The surface that this antibody Fv covered on its target, a bacterial antitoxin, combined loops with neighbouring helices. The loops presented an arginine, a proline beside a histidine, and exposed backbone groups, while the helices contributed a tyrosine and several acidic side chains. All structures and binding effects described here were predicted rather than measured, and may be in error.

Target sequence: MMDWREHIHSNPDILGGKPVVKGTRISVELILEYFADGCSMQDVLEAYPHITEAQVRAALAFAHDMVAEERTIAERRAA

Starting design: VH: QVQLQESGPGLVKPSQTLSLTCSFSGFLFDNIFQAIGWIRQPSGKGLEWLAYIYADDTTKYNPSLKSRLTISKDTSKNQVSLKITSVTAADTAVYFCARYDSNVIAYWGQGTLVTVSS VL: DIQMTQSTSSLSASVGDRVTITCRASQRIVFQAAWYQQKPGKAVKLLIYYADELESGVPSRFSGSGSGTDYTLTISSLQQEDFATYFCQQSRGRPPTFGQGTKLEIK

In silico complex, binder last:
């Protein structure tokens, strides 16, 4: 799993602190919406000039870690 | 404070080249995800994108107008320029400078009217 | 090119009204819709981007929604300063394209 911390950050002045690709307004949520709508990696790279596959993959890695962290928290509360 | 200000000739004769300049301030134009470009609005009509240029000199042009357009920047002067060759009355419009942040047009100039008339 | 259609060119409303302006894309645009306010002699102002994200400094009475090809701008309680022309725009495809505009006038 790539280290998303090199590519993803939050800044309260950008989208109210949503996780974004560094230097952009392109949120992890927006990238997930592309894939959920049936778009490919190529579609994302074409939509945002200068975005890299590494940055898009970092958004996916961030989302994976957030889902995994939330499941762990929910399991501990139930235990 | 991000500011964009257009300057242009006001009046241009048919067949001449229209030259426009956008002077910008309040930011460094060094983020490769940012572009500065031009949008025009003919009287009583909608907005039409013309071209934009990124901080790394990557350019994009409206394909229907590409043969007549040249966009360039001069970072030392904080300026982006557009040339439109062989103008006709159809090029009469208000011309806006705008800054794109990851395809979002967050900042616009007030626009400058250019009239093409004999 | 992706066409954006605003079927209503002008709309009359009163202060306090709830106003909805719609825009249709000729193909799916993956929430890549924005809304702009234009007043004579002033810079065009971004209101909404990515379909439903409110731009900083824009009053909360403005909201956006939509998916696929159908997108809306809503003003929940119209104020005097809201009488203007409103444009939608898609940024999914190149060139980015705009709707024809909807002029919101005092009834």

Residues are numbered sequentially along each chain, not by an antibody convention. Antibody residues carry the prefix VH or VL, and unprefixed residues belong to the antitoxin. Each variant was made from the best design so far and compared with it.

For VH Ser102→Phe, in CDR-H3, the prediction was that binding deteriorated. The serine had donated or accepted a hydrogen bond at the backbone of Arg25 and rested against Ile26. With phenylalanine, the complex could not be modelled reliably, so its contacts were unknown. A large ring without a hydroxyl was plausibly a poor match for a position so close to the target's main chain. The serine was retained.

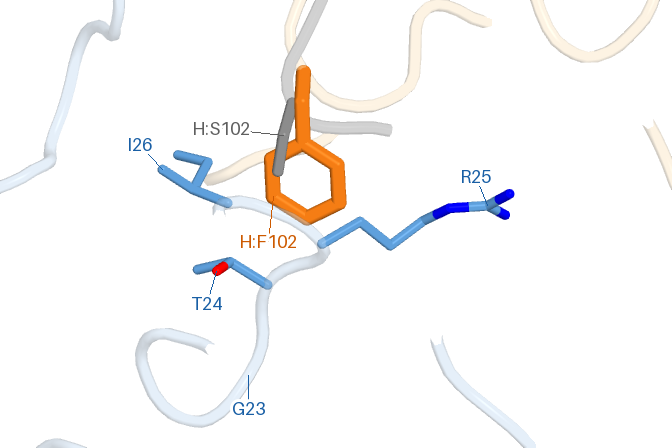
VH Ser102→Phe beside Gly23, Thr24, Arg25 and Ile26, with the old side chain in gray, the new one in orange and target residues in blue. Throughout, dashed lines are the polar contacts of just the one model drawn; the discussion ignores those that don't recur across predictions.

After VL Gln32→Asp, in CDR-L1, the antibody was expected to bind more tightly. The glutamine had lain against Tyr34 and hydrogen-bonded to Tyr48. Aspartate preserved both interactions and added a hydrogen bond to Tyr34, although VL Val30 lost contact with that residue. A carboxylate is a good acceptor for tyrosine hydroxyls, and engaging two at once probably explained the gain. The mutation was carried forward.

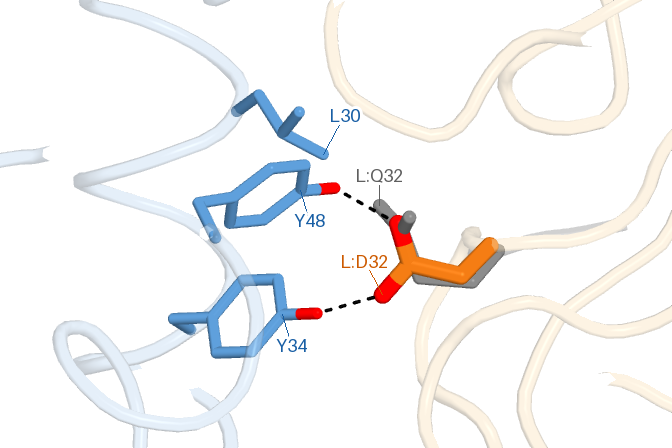
VL Gln32→Asp with target residues Leu30, Tyr34 and Tyr48.

In the VL Arg28→Tyr variant, modelled binding was weaker than in the best design so far. This CDR-L1 arginine had formed a salt bridge with Asp37. Tyrosine touched the aspartate and hydrogen-bonded to it, but a neutral partner apparently could not replace the charge pair. The contact of VL Val30 with Asp37 and the hydrogen bond from VH Asp56 to His50 also disappeared. The arginine stayed.

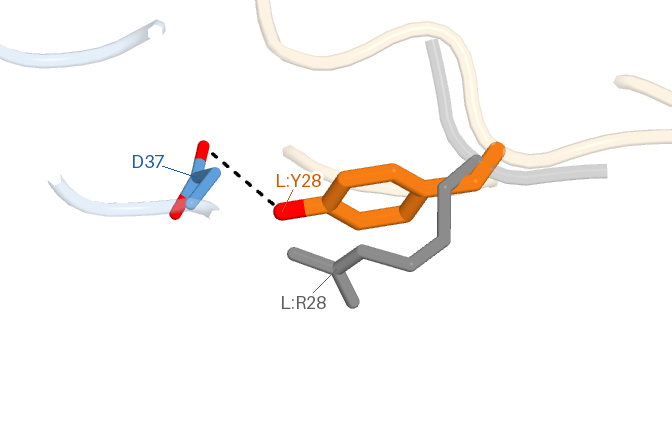
VL Arg28→Tyr with target residue Asp37.

The computed result for VH Thr58→Ser, in CDR-H2, was that binding held steady. Threonine had leaned on His50, whereas serine, smaller by a methyl group, hydrogen-bonded to it. VH Asp56 meanwhile lost its own hydrogen bond to His50, so the histidine seemed simply to have exchanged one polar partner for another. The mutation was not adopted.

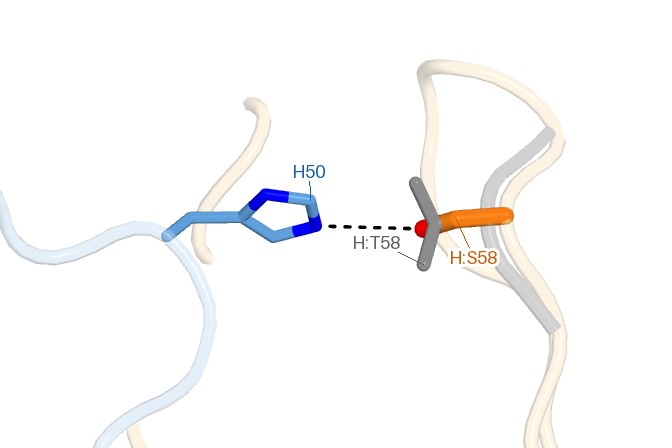
VH Thr58→Ser with target residue His50.

After VH Asn103→Gly, the antibody was predicted to bind more loosely. From CDR-H3, the asparagine had hydrogen-bonded to the backbone of Ala47 and packed against Tyr48. Glycine made no persistent contact with the target and may also have left the loop more flexible. Renewed contact between VL Val30 and Tyr34 did not compensate, and the asparagine was kept.

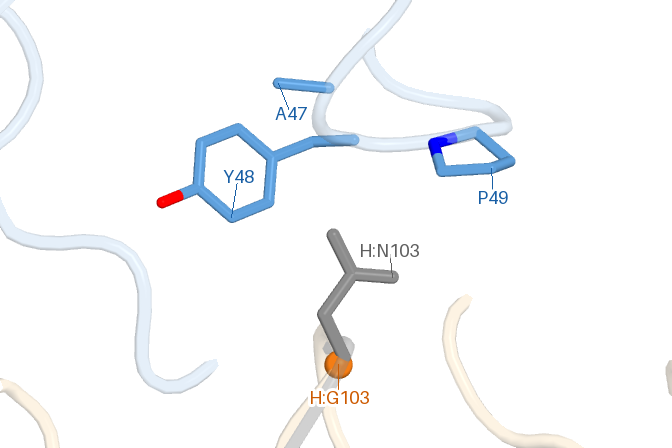
VH Asn103→Gly near Ala47, Tyr48 and Pro49 of the target.

With VH Tyr54→Met, in CDR-H2, the predicted association was about as strong as in the best design so far. Methionine covered Pro49 and His50 as tyrosine had, suggesting that this patch needed nonpolar surface more than an aromatic ring as such. Elsewhere, VL Val30 gained contact with Tyr34, and the backbone of VH Ile32 lost its hydrogen bond to His50. The tyrosine remained.

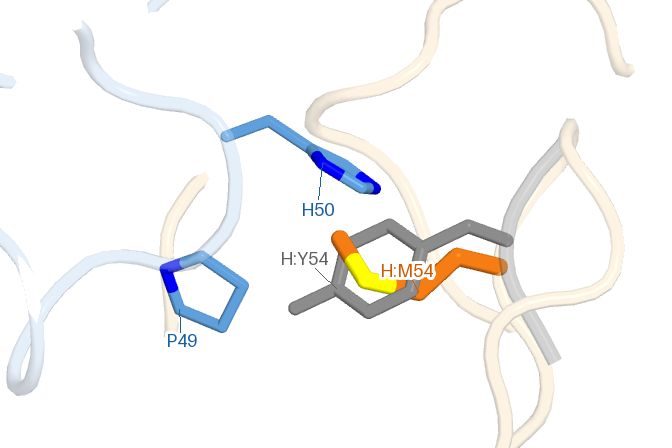
VH Tyr54→Met with target residues Pro49 and His50.

For VH Ser102→Tyr combined with VL Tyr49→Glu, the prediction was that binding deteriorated sharply. The serine had contacted Ile26, while the tyrosine, a framework residue, had lain against Leu15 and Arg25 and hydrogen-bonded to the latter. No dependable arrangement of the new complex emerged. Crowding in CDR-H3 and loss of the framework ring were both plausible causes, but their effects could not be separated. Neither mutation was kept.

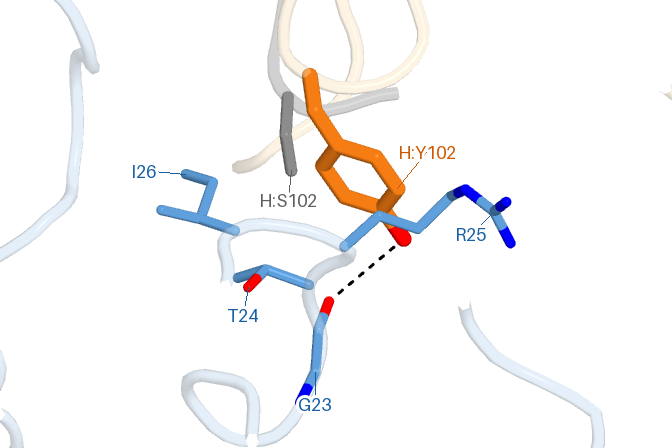
VH Ser102→Tyr beside the target segment from Gly23 to Ile26.

After VH Thr58→Leu and VH Asp101→Tyr together, the antibody was expected to bind far more loosely. The threonine had touched His50, and the CDR-H3 aspartate had formed a salt bridge with Arg25. The placement of this variant was too uncertain for new contacts to be assigned. Tyrosine could not supply the negative charge that paired with Arg25, although a bulkier residue beside His50 might also have contributed. Both mutations were discarded.

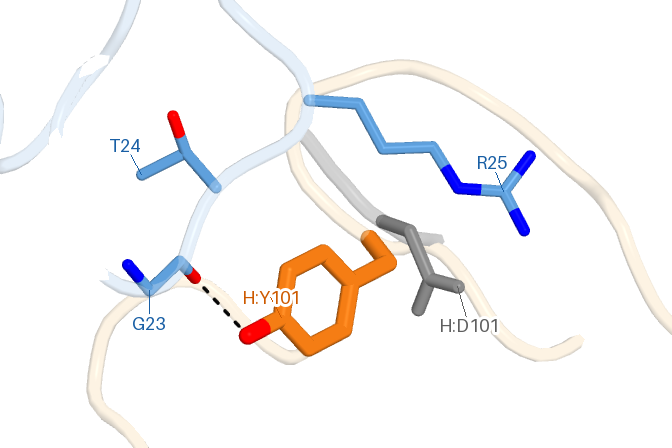
VH Asp101→Tyr with target residues Gly23, Thr24 and Arg25.

In the variant carrying VH Ser102→Glu and VL Arg94→Val, computed binding was weaker than in the best design so far. Glutamate kept the serine's contact with Ile26 and also reached Thr24 and Tyr48. In CDR-L3, the arginine had hydrogen-bonded to the backbone of Glu46 and rested on Pro49, and valine did neither. VL Val30 and VL Phe31 picked up contacts with Tyr34 and Leu30, respectively. The added packing may have been outweighed by the missing arginine, the cost of partly burying a carboxylate, or both. The pair was dropped.

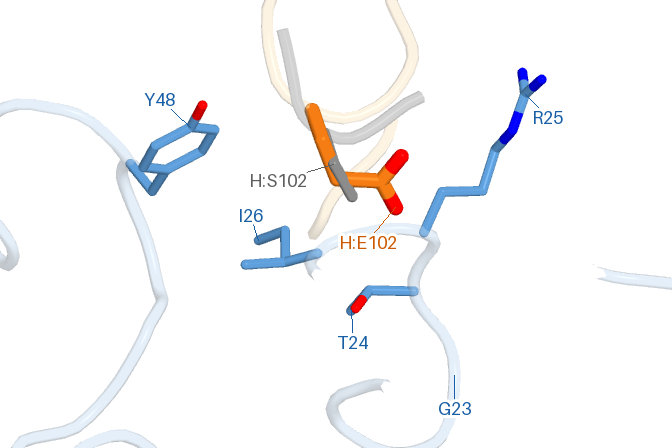
VH Ser102→Glu with Tyr48 and the target segment from Gly23 to Ile26.

The modelled result for VH Ser102→Phe with VH Val104→Ala was a large deterioration in binding. Phenylalanine sat against Thr24 and Arg25 instead of Ile26, and alanine only grazed Arg25, against which the valine had packed. The phenylalanine had already been unfavourable alone, and trimming its CDR-H3 neighbour probably loosened the fit around Arg25 further. Neither mutation was retained.

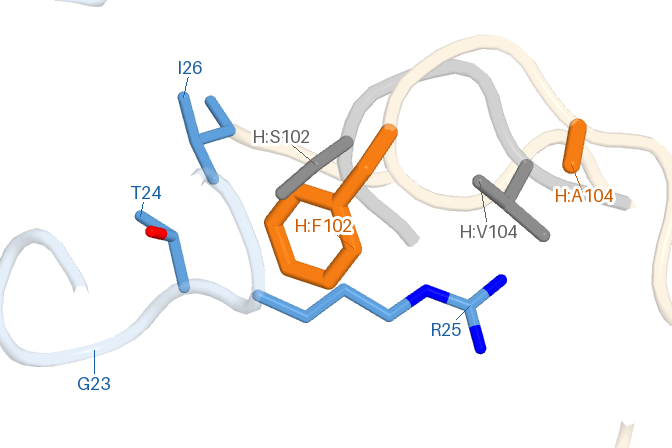
VH Ser102→Phe and VH Val104→Ala beside target residues Gly23 to Ile26.

After VH Tyr52→Gly and VH Tyr54→Glu, both in CDR-H2, the antibody was predicted to bind less tightly. VH position 52 had no lasting target contact with either residue. Glutamate touched His50 and hydrogen-bonded to it, but gave up the tyrosine's contact with Pro49, and VH Asp56 lost its bond to His50. Packing also shifted farther away: Tyr48 exchanged VH Asn103 for VL Tyr50, and Tyr34 exchanged VL Asp32 for VL Phe31, which also reached Leu30. Either the uncovered proline or a loss of internal support from VH Tyr52 could have been responsible. Both tyrosines stayed.

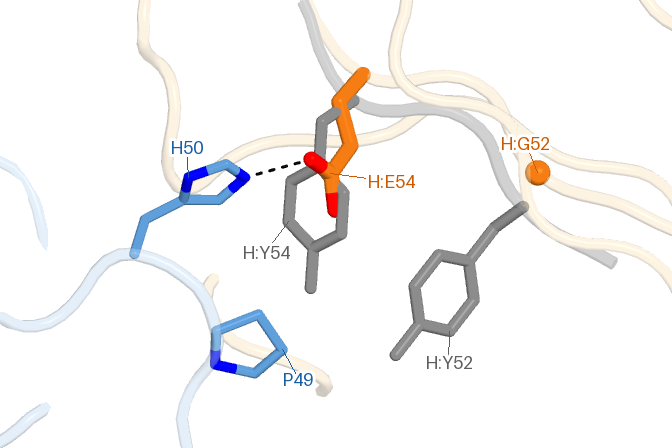
VH Tyr54→Glu and VH Tyr52→Gly with target residues Pro49 and His50.

In the VL Phe31→Lys variant, the predicted association was stronger than in the best design so far. Both side chains lay against Glu33 from CDR-L1, and VL Val30 regained its contact with Tyr34. No salt bridge to the lysine was seen, but a flexible, positively charged residue probably suited the acidic helix bearing Glu33 and Asp37 better than a hydrophobic ring did. The lysine was carried forward alongside VL Asp32.

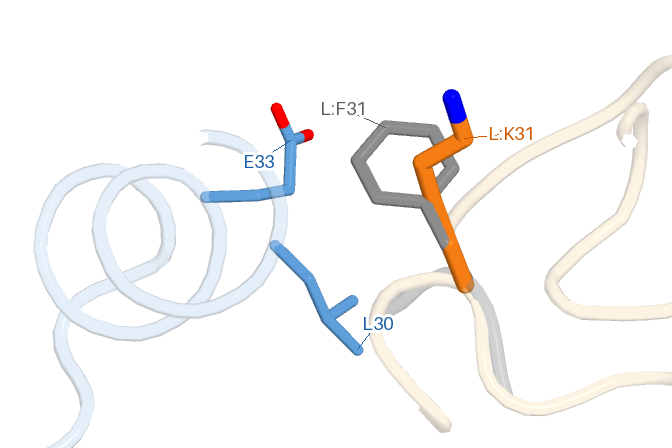
VL Phe31→Lys with target residues Leu30 and Glu33.

For VL Val30→Leu, the prediction was that binding declined. In the best design so far, this CDR-L1 valine touched Glu33, Tyr34 and Asp37, whereas leucine reached only Asp37. The longer side chain thus covered less of the helix, suggesting that the compact, β-branched shape of valine mattered more than additional hydrophobic bulk. The valine was retained.

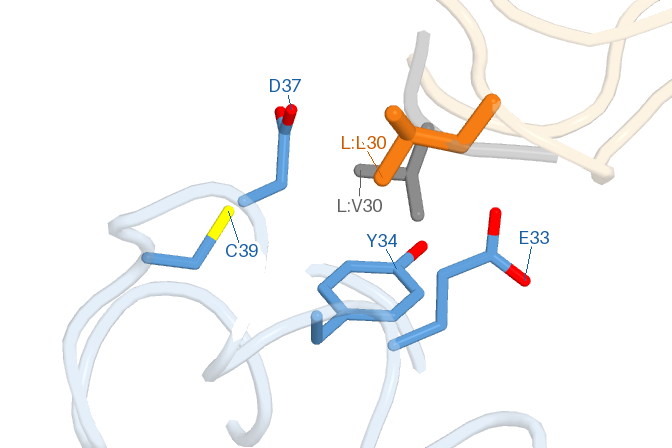
VL Val30→Leu near Glu33, Tyr34, Asp37 and Cys39 of the target.

After VL Val30→Glu, the antibody was expected to bind much more loosely. Glutamate likewise packed only against Asp37, and it placed a negative charge close to both Glu33 and Asp37. Repulsion was the likely reason that it fared worse than leucine. The backbone of Arg25 also switched its hydrogen bond from VH Ser102 to VL Tyr50. The mutation was rejected.

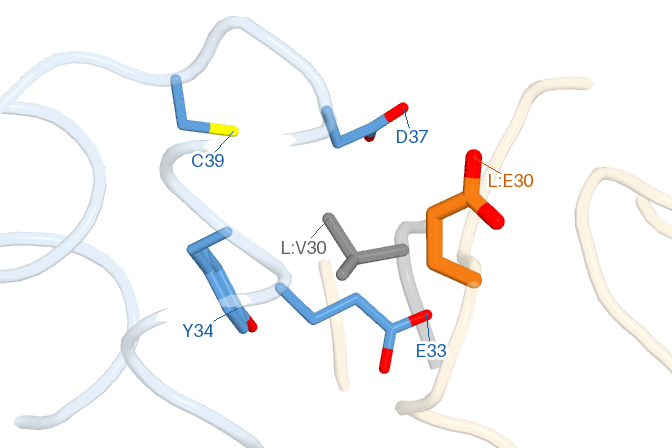
VL Val30→Glu near Glu33, Tyr34, Asp37 and Cys39 of the target.

With VL Tyr50→Asp and VL Arg92→Glu, modelled binding was far weaker than in the best design so far. The CDR-L2 tyrosine had covered Arg25 and Leu30, which the short aspartate scarcely reached. In CDR-L3, glutamate preserved the arginine's contact with Tyr34 but not its salt bridge with Asp43. VH Val104 also lost contact with Arg25. Reduced packing and added negative charge near an acidic surface could each have contributed, and neither mutation was kept.

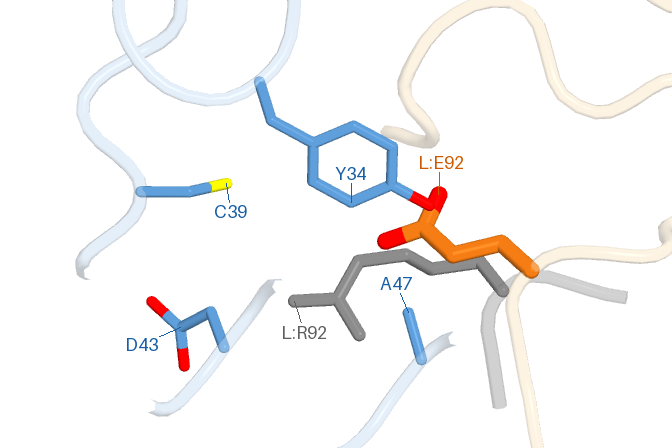
VL Arg92→Glu with target residues Tyr34, Cys39, Asp43 and Ala47.

The computed result for VH Lys60→Phe together with VL Gly93→Ser was that binding improved. The CDR-H2 lysine had made no stable contact, whereas phenylalanine settled against Pro49. In CDR-L3, neither glycine nor serine engaged the target consistently. Aromatic rings pack well against proline, which offered a plausible explanation, but the mutations were not tested separately and the serine could have acted through loop conformation. Both were carried forward.

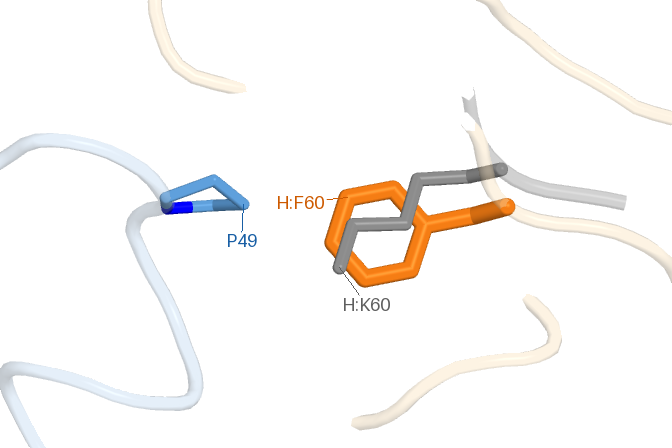
VH Lys60→Phe with target residue Pro49.

After VH Phe33→His, in CDR-H1, the antibody was predicted to bind much as before. Histidine touched Thr24, His50 and Ile51 just as phenylalanine had, suggesting that a more polar ring could fill the same space. The backbone of VH Ile32 gained a hydrogen bond to His50, and VH Asp56 came to lie against that residue, without evident net benefit. The phenylalanine was kept.

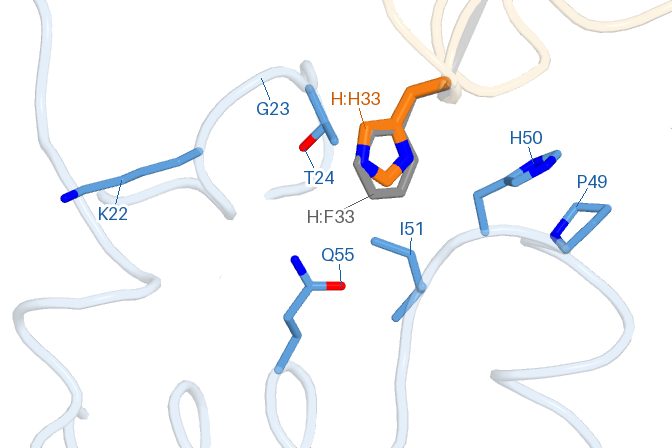
VH Phe33→His among target residues including Thr24, Pro49, His50 and Ile51.

The best design overall carried VH Lys60→Phe, VL Phe31→Lys, VL Gln32→Asp and VL Gly93→Ser. Its predicted binding was far better than that of the starting design, and its interface was modelled with confidence.

Final design: VH: QVQLQESGPGLVKPSQTLSLTCSFSGFLFDNIFQAIGWIRQPSGKGLEWLAYIYADDTTFYNPSLKSRLTISKDTSKNQVSLKITSVTAADTAVYFCARYDSNVIAYWGQGTLVTVSS VL: DIQMTQSTSSLSASVGDRVTITCRASQRIVKDAAWYQQKPGKAVKLLIYYADELESGVPSRFSGSGSGTDYTLTISSLQQEDFATYFCQQSRSRPPTFGQGTKLEIK

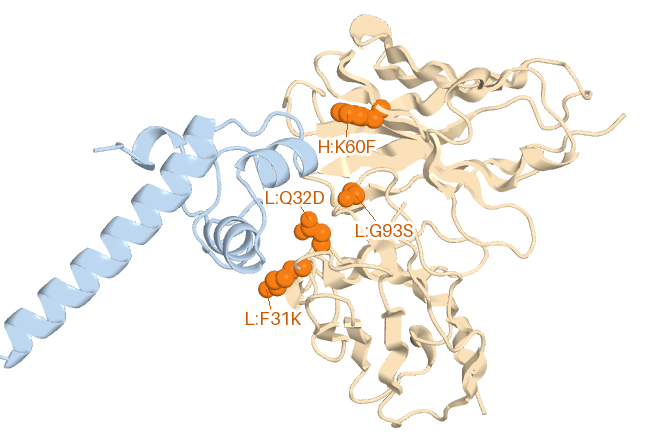
The whole final complex, with the target in pale blue, the antibody in pale orange and side chains that differ from the starting design as orange spheres.

Taken together, the predictions favoured a binder that enclosed Arg25, with salt bridges from VH Asp101 and VL Glu55 and packing from VH Val104, VL Tyr49 and VL Tyr50, although mutations in this group were only examined as parts of pairs. Close to the target backbone, they favoured the small polar side chains of VH Ser102 and VH Asn103. Every variant with a larger residue at VH position 102 fared worse, as did glycine at VH position 103.

Around Pro49 and His50, the models favoured rings or other nonpolar surface: phenylalanine or histidine at VH position 33, tyrosine or methionine at VH position 54, and phenylalanine at VH position 60, the last supported only in combination with VL Ser93. Along the acidic helices, they favoured positive charge at VL positions 28 and 31 and, less certainly, 92 and 94, with a compact valine at VL position 30, where extra length and especially negative charge were to be avoided. A carboxylate was nevertheless preferred at nearby VL position 32, where it could accept hydrogen bonds from both Tyr34 and Tyr48.